# Varying a nanobody against a Thoeris ThsB protein

The target is the Thoeris protein ThsB TIR-like domain-containing protein from Actinomycetes.

Target sequence: MANKTVFIAFAKEDERTRDLFVGQRKLGNTPYDWTDMSVKNPYDTEWKERVRTRIRRSDGVIALISSSTPNAAGQLWEIKCAREEDKPLLGIWIEDGYRTKPVQMGTAPCKTWTWQNVGDFIDGL

Starting nanobody, numbered sequentially along the chain: EVQLVESGGGLVQPGGSLTLSCAASGSTSSIVVTAWYRQAPGKKRELVAGITANGNTFYMDSVKGRFTISRDNAKNSVYLQMNSLRAEDTAVYYCAALAQDPDDDDIFHLYWGQGTLVTVSS

Modelled complex:
């Protein structure tokens, strides 16, 4: 069975929720440095090139969607990049009561946050 | 990289019990979720149970109350205790681990074991 690699796209404001999504409640092994202005900056060419390389190497992309997503220009660029690279893409609703699909997702599905939905996506990669 | 080895499958009568083991080796500190999946002939693979690095557990509805997932960190192993087994539990059971890339916070790797066959029949 082939091992699979996924890239997770999330809004800066959702970092704690992202940690819960991946089960890192206690520790971040590689904490984000949000004082680095290049992080998730869609006007920074080097950041975009690094993200595109990582998405290109990934088998799929999961976007964690919340009410922060419409204003998260970095996350929206990651989603756009996934589609430009023709990568399988799944949105996961991480905020109760928020179900607005970003236009950058296009035809890619958004589903409720369950490990069955996540597992089904990864298994199909 | 992470390697997963399942064991504990076999033939059991309905109502019986089995314990499946998943031993992890390699970069095991990077594992954030370990889960058991199963695939019966002609069906798609389905999630059975999982455990996160912080100890939260989750189960599919049909196994709640019958199956228990647990972890032994000293042995880098995850166990699935299966009680009150039924014919519909017959499947190949796979261990899977989601591990965070050590150098890239946004990249996760899914690793699979080879599977262990569980047959429930009289």
């Amino acid at each position: 069975m082939a091992n699979k690699t996924v890239f997770i796209a999330f809004a800066k404001e959702d970092e704690r929720t992202r940690d819960l999504f991946v089960g890192q409640r206690k520790l971040g092994n590689t904490p984000y440095d949000w004082t680095d202005m290049s992080v998730k900056n869609p006007y920074d060419t080097e950041w975009k090139e690094r993200v595109r390389t990582r998405i290109r190497r990934s088998d799929g992309v999961i976007a964690l969607i919340s009410s922060s997503t419409p204003n998260a220009a970095g996350q929206l660029w990651e989603i756009k990049c996934a589609r430009e690279e023709d990568k399988p893409l799944l949105g996961i609703w991480i905020e109760d009561g928020y179900r607005t699909k970003p236009v950058q997702m296009g035809t890619a599905p958004c589903k409720t946050w369950t490990w069955q939905n996540v597992g089904d996506f990864i298994d199909g990669l | 990289e992470v390697q997963l080895v399942e064991s504990g499958g076999g033939l059991v009568q309905p109502g019986g019990s089995l314990t499946l083991s998943c031993a992890a080796s390699g970069s095991t500190s990077s594992i954030v979720v370990t889960a058991w999946y199963r695939q019966a002939p002609g069906k798609k693979r389905e999630l059975v149970a999982g455990i996160t690095a912080n100890g939260n557990t989750f189960y599919m509805d049909s196994v709640k109350g019958r199956f228990t997932i647990s972890r032994d960190n000293a042995k880098n192993s995850v166990y699935l205790q299966m009680n009150s087994l039924r014919a519909e539990d017959t499947a190949v059971y796979y261990c899977a681990a989601l591990a965070q890339d050590p150098d890239d916070d946004d990249i996760f790797h899914l690793y699979w074991g080879q599977g262990t066959l569980v047959t429930v029949s009289s």

All structures and binding outcomes here are computed predictions, untested by experiment.

## 1. V32Y+V33L

Q: In the starting nanobody, our first template, CDR1 residues V32 and V33 touch target V22 and W115, respectively. Does V32Y+V33L improve or worsen binding?

A: It greatly worsens predicted binding, so the template stays. No reliable pose emerges; the larger side chains may not fit.

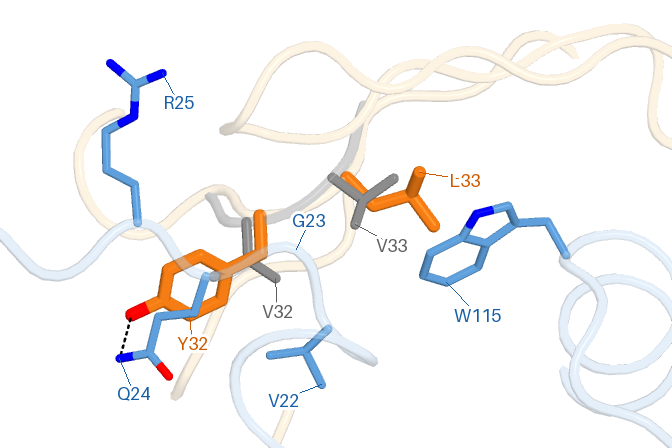
V32Y+V33L near target V22 and W115, with old side chains gray, new ones orange and target residues blue. Here and below, any dashes link polar atoms that lie close in one sampled model; a bond that most other predictions lack is treated as absent in the text.

## 2. D106N+F108V

Q: In CDR3, D106 sits near the like-charged target E78, while F108 rests against target I8 and V22. Does D106N+F108V reduce affinity?

A: No, predicted affinity increases, and this becomes the template. N106 hydrogen-bonds to target R54 and the backbone of target I8, while V108 touches target V6 and I8. Relief of charge repulsion may explain the gain.

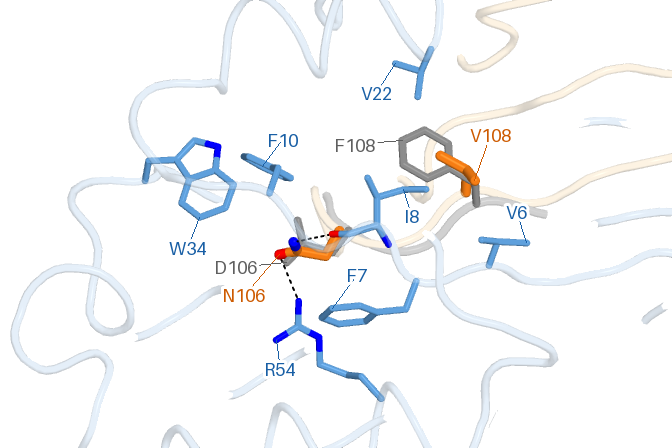
D106N+F108V among target V6, F7, I8, V22 and R54.

## 3. V108F

Q: The binder's V108 lies against target V6 and I8. Is binding lost with the reversal V108F?

A: No, it is predicted to be preserved, and the template keeps valine. Phenylalanine reaches target V22 again and retains the backbone hydrogen bond to target V6. This points to D106N as the source of the previous gain.

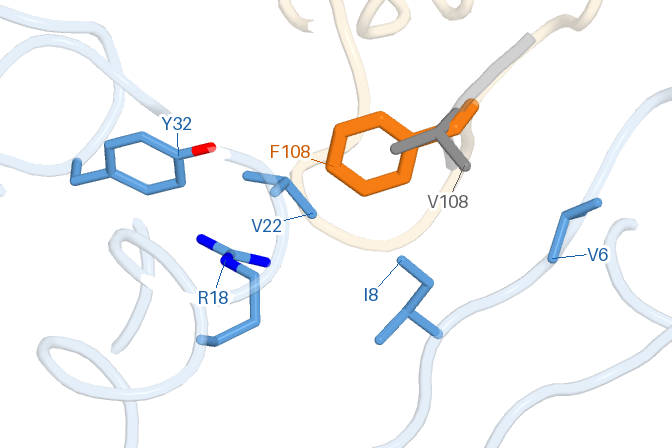
V108F beside target V6, I8 and V22.

## 4. D105Y+N106K

Q: The binder's D105 touches target Y32 near the acidic target E15, and N106 hydrogen-bonds to target R54. Does D105Y+N106K damage binding?

A: It doesn't; modelled binding improves, and both mutations carry forward. Y105 contacts target F10, E15, R18 and Y32 and hydrogen-bonds to target D19. K106 runs along target aromatics, including F7 and F10, and forms a salt bridge with target E78. Better packing and charge matching probably help, though neither mutation is isolated.

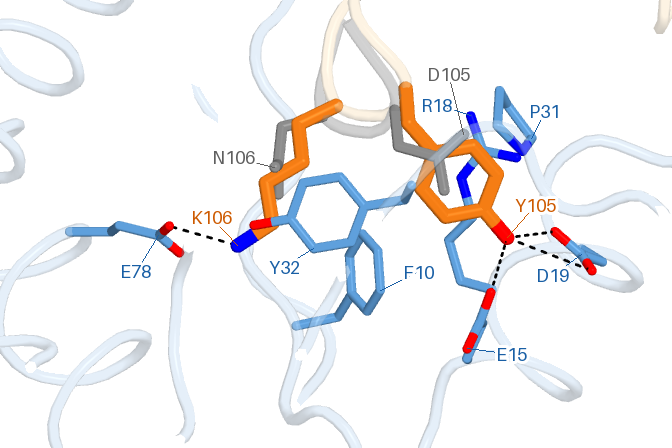
D105Y+N106K with target F10, E15, R18, Y32 and E78.

## 5. S30W+L110K

Q: S30 in CDR1 has no steady target contact, while L110 in CDR3 touches target K4 and I122. Is S30W+L110K tolerated without loss of affinity?

A: Yes, and predicted affinity even improves, giving a new template. K110 still touches target I122 and adds a salt bridge to target D123. W30 finds no steady partner here, so the bridge is the visible explanation, but either mutation could be responsible.

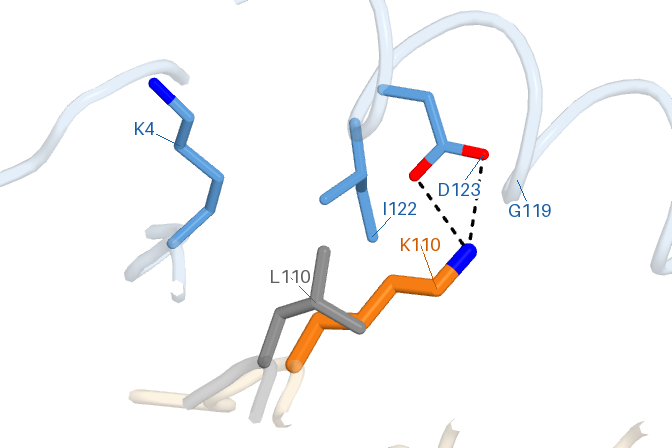
L110K near target K4, I122 and D123.

## 6. V32P+Y105F

Q: The template's V32 touches target V22 and G23, and its Y105 leans on target F10 and Y32. Is V32P+Y105F a gain or a loss for binding?

A: Seemingly neither; the prediction is a wash, and the template stands. P32 adds contacts with target F21 and W115, while F105 meets target F10, W34 and M37. The tyrosine hydroxyl appears dispensable.

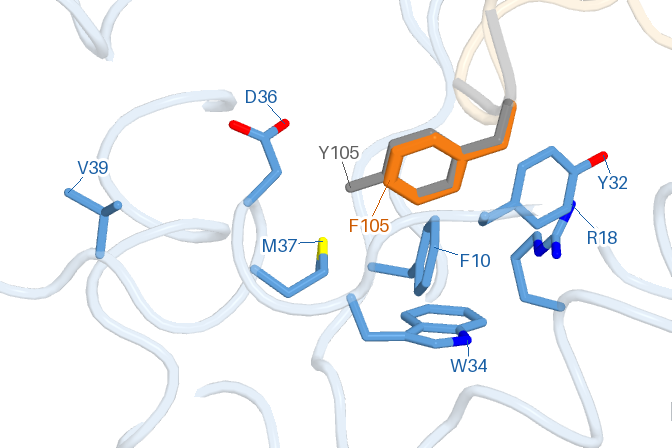
Y105F among target F10, Y32, W34 and M37.

## 7. V108L+K110R

Q: The binder's V108 touches target I8, and K110 pairs with target D123. Does V108L+K110R improve or worsen binding?

A: Neither; it looks neutral in the model and is not kept. L108 adds contacts with target V6 and V22, and R110 preserves the salt bridge. Both retain their backbone hydrogen bonds, which may matter more than exact side-chain size.

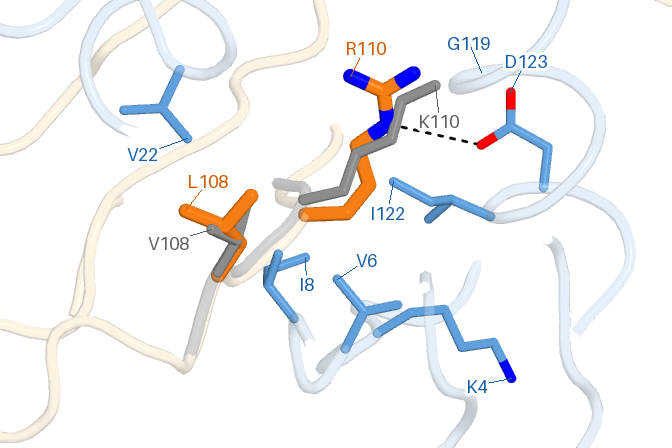
V108L+K110R with target V6, I8, V22 and D123.

## 8. K106Y

Q: The binder's K106 lies along target F7 and F10 and pairs with target E78. Does K106Y reduce affinity?

A: No, predicted affinity seems steady, and lysine stays. Y106 loses the salt bridge but keeps both aromatic contacts and reaches target M37 and R54, which may compensate.

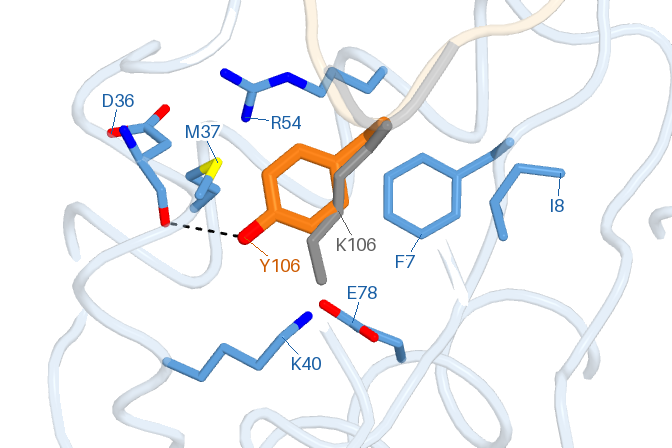
K106Y near target F7, M37, R54 and E78.

## 9. D101T+Y111E

Q: In CDR3, D101 has no consistent target contact, and Y111 rests on target N3. Is binding lost with D101T+Y111E?

A: Yes, predicted binding declines sharply, and the template is unchanged. Without a dependable pose, the cause is unclear. Glutamate may sacrifice useful ring packing, or D101 may help shape the loop.

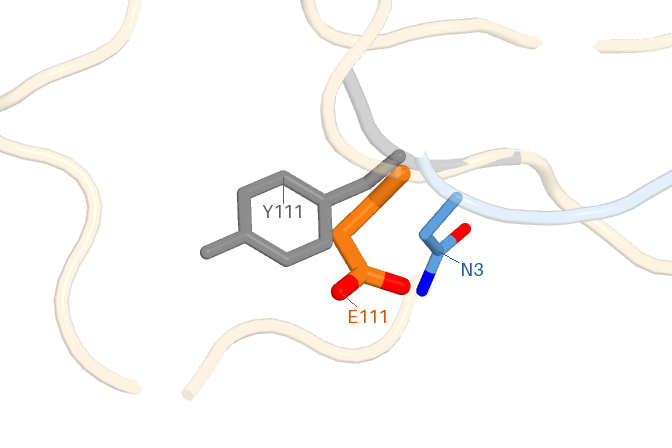
Y111E beside target N3, with the variant laid onto the template's pose.

## 10. V32I+K110L

Q: The binder's V32 touches target V22 and G23, while K110 bridges to target D123. Does V32I+K110L damage binding?

A: It doesn't; computed binding is stable, and the template stays. I32 still touches target V22, and L110 keeps its contact with target I122 and backbone bond to target K4. The salt bridge seems optional, which cautions against crediting it alone for variant 5.

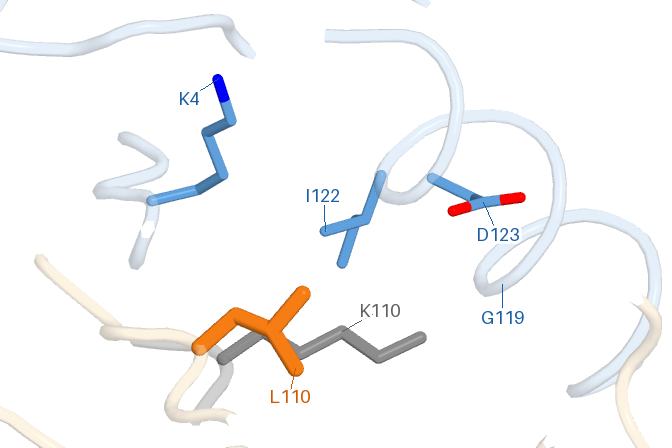
K110L among target K4, I122 and D123.

## 11. K106L

Q: The binder's K106 offers its hydrocarbon stem to target F7 and F10 and its charge to target E78. Is K106L tolerated without loss of affinity?

A: Yes, with predicted affinity about unchanged, so the template keeps lysine. Leucine touches target F7, F10 and R54 and holds the backbone bond to target I8. Nonpolar packing can apparently stand in for the charge.

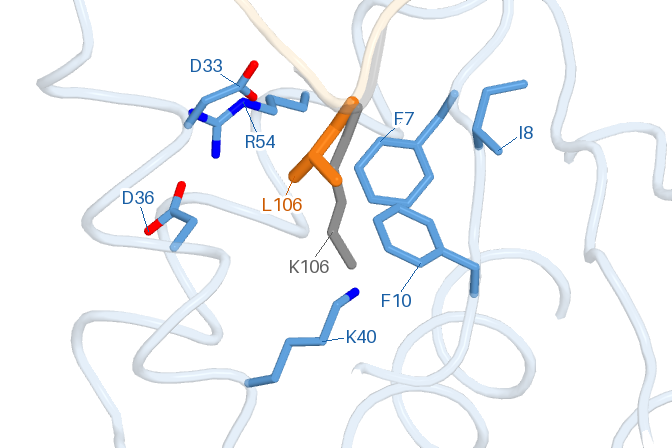
K106L with target F7, I8, F10 and R54.

## 12. Y105M

Q: The binder's Y105 sits against target F10 and Y32. Is Y105M a gain or a loss for binding?

A: Seemingly neither in the prediction, and tyrosine stays. Methionine touches target F10, E15 and W34, and its backbone still hydrogen-bonds to target R18. A large uncharged side chain seems sufficient, even without a ring.

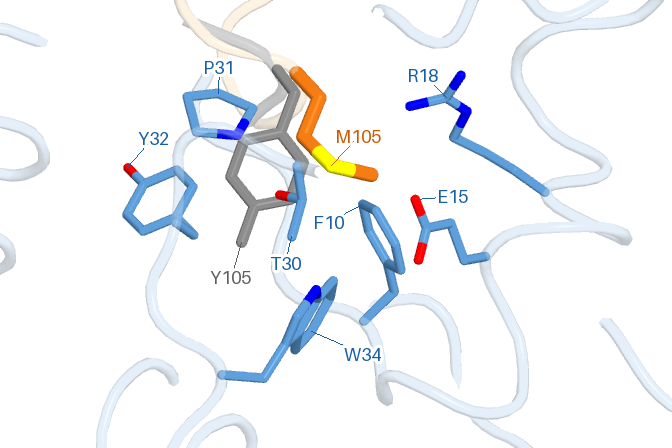
Y105M near target F10, E15, R18 and W34.

## 13. Y105F+H109V

Q: The binder's Y105 contacts target F10 and Y32, while H109 touches and hydrogen-bonds to T5 on a target strand. Does Y105F+H109V improve or worsen binding?

A: It severely worsens predicted binding and is dropped. The model settles on no trustworthy pose. Since variant 6 tolerates Y105F, suspicion falls on H109V, whose side chain cannot hydrogen-bond, though it is not tested alone.

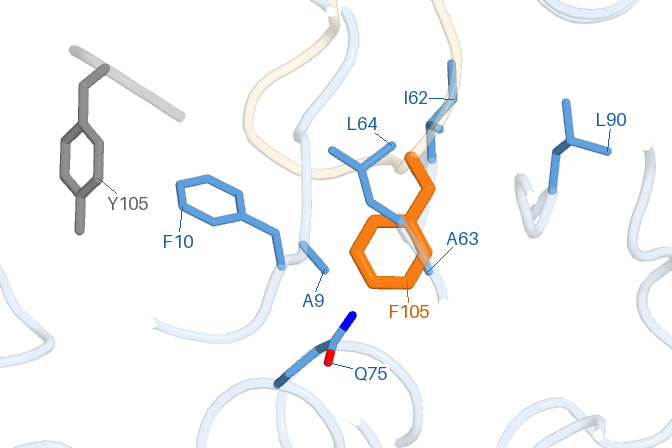
Y105F with target A9, F10 and Q75, the variant laid onto the template's pose.

## 14. Y111F

Q: The binder's Y111 lies against N3 near the target's amino terminus. Does Y111F reduce affinity?

A: No, predicted affinity increases, and F111 joins the template. The ring still touches target N3, so the contacts do not explain why removing the hydroxyl helps.

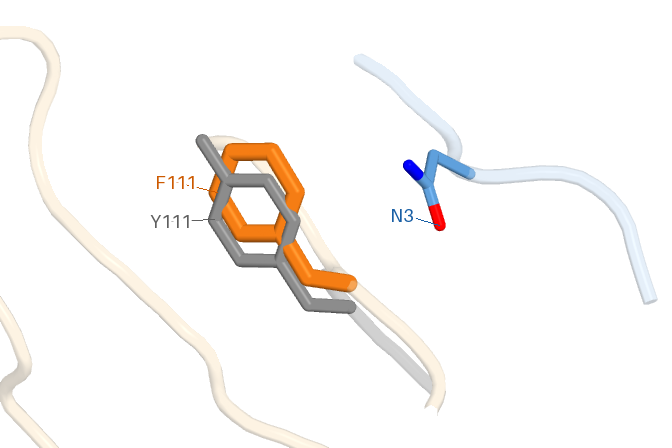
Y111F beside target N3.

## 15. F58L+K106F

Q: F58 in CDR2 rests on target W115, and K106 pairs with target E78. Is binding lost with F58L+K106F?

A: Yes, modelled binding declines, and the template stands. L58 still touches target W115, while F106 trades the salt bridge for contacts with target D36, M37 and R54. Because position 106 tolerates tyrosine and leucine, losing the ring at 58 is the likelier cause.

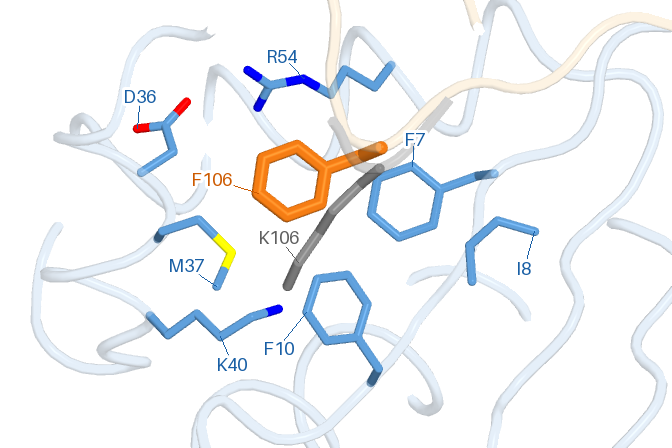
K106F among target F7, F10, D36, M37 and R54.

## 16. T52R+K110L

Q: T52 in CDR2 touches target W115, and K110 bridges to target D123. Does T52R+K110L damage binding?

A: It does; predicted binding suffers badly, and neither mutation is kept. R52 retains the tryptophan contact and hydrogen-bonds to the backbone of target L20, while L110 loses the bridge. Variant 10 tolerates K110L, so the bulky, charged arginine is the main suspect, although its contacts show no obvious problem.

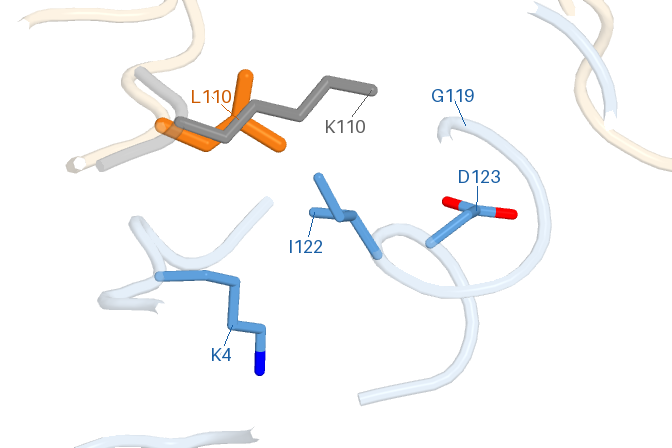
K110L near target K4, I122 and D123.

## 17. D104T+K106A

Q: The binder's D104 and K106 form salt bridges with target R54 and E78, respectively, and K106 also touches target F7 and F10. Is D104T+K106A tolerated without loss of affinity?

A: No, much predicted affinity is lost, and the template stays. The pose shifts: T104 only grazes target S38 and R54, and A106 touches target D36, losing its backbone bond to target I8. Removing both bridges and lysine's packing probably unseats the loop.

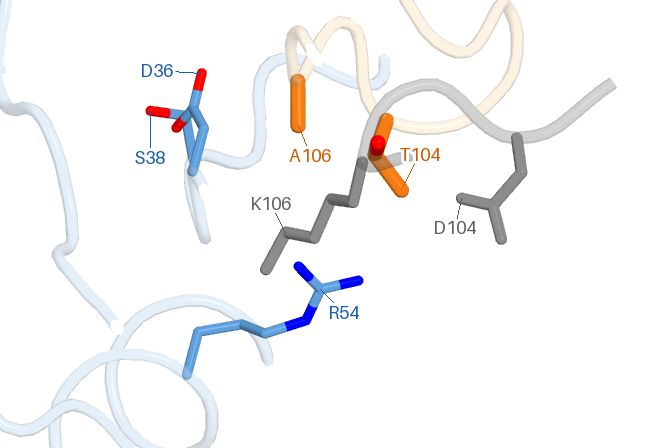
D104T+K106A near target D36, S38 and R54, with the old binder laid onto the new pose.

## What this target wants

The best design is variant 14, which carries S30W+D105Y+D106K+F108V+L110K+Y111F. It is predicted to bind far better than the start, with a confidently modelled interface.

Final sequence: EVQLVESGGGLVQPGGSLTLSCAASGSTSWIVVTAWYRQAPGKKRELVAGITANGNTFYMDSVKGRFTISRDNAKNSVYLQMNSLRAEDTAVYYCAALAQDPDDYKIVHKFWGQGTLVTVSS

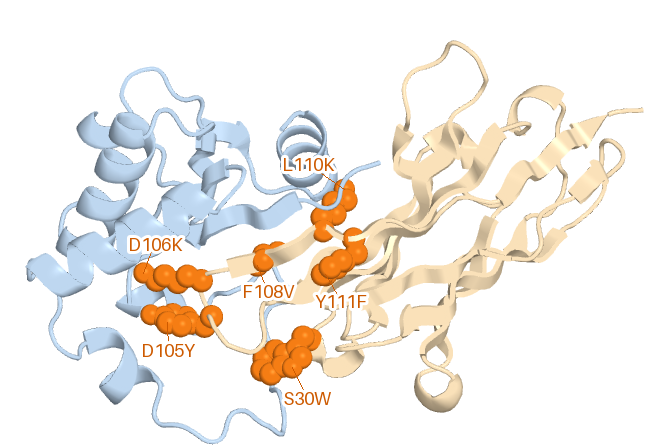
The final complex, with the target pale blue, the binder pale orange and side chains that differ from the start as orange spheres.

The predictions favor a CDR3 that pairs with a target strand, with backbone hydrogen bonds from binder positions 106, 108 and 110 to target I8, V6 and K4. Position 106 suits a side chain large enough to reach target F7 and F10, such as lysine, leucine or tyrosine. Position 108 accepts valine, leucine or phenylalanine, and 110 takes lysine, arginine or leucine against target I122.

Around this core, they favor a large uncharged residue at 105 against target F10, and phenylalanine at 111 against target N3. Paired mutations suggest, less firmly, keeping D104 for target R54, H109 for target T5, and V33, T52 and F58 around target W115. W30 touches target L27 in the final model, but its own contribution is unresolved.

The predictions argue against acidic residues at binder positions 105 and 106, close to target E15 and E78. Other likely risks are added bulk at 32 and 33 together, arginine at 52, D101T combined with Y111E, and stripping the salt bridges and packing from 104 and 106 at once.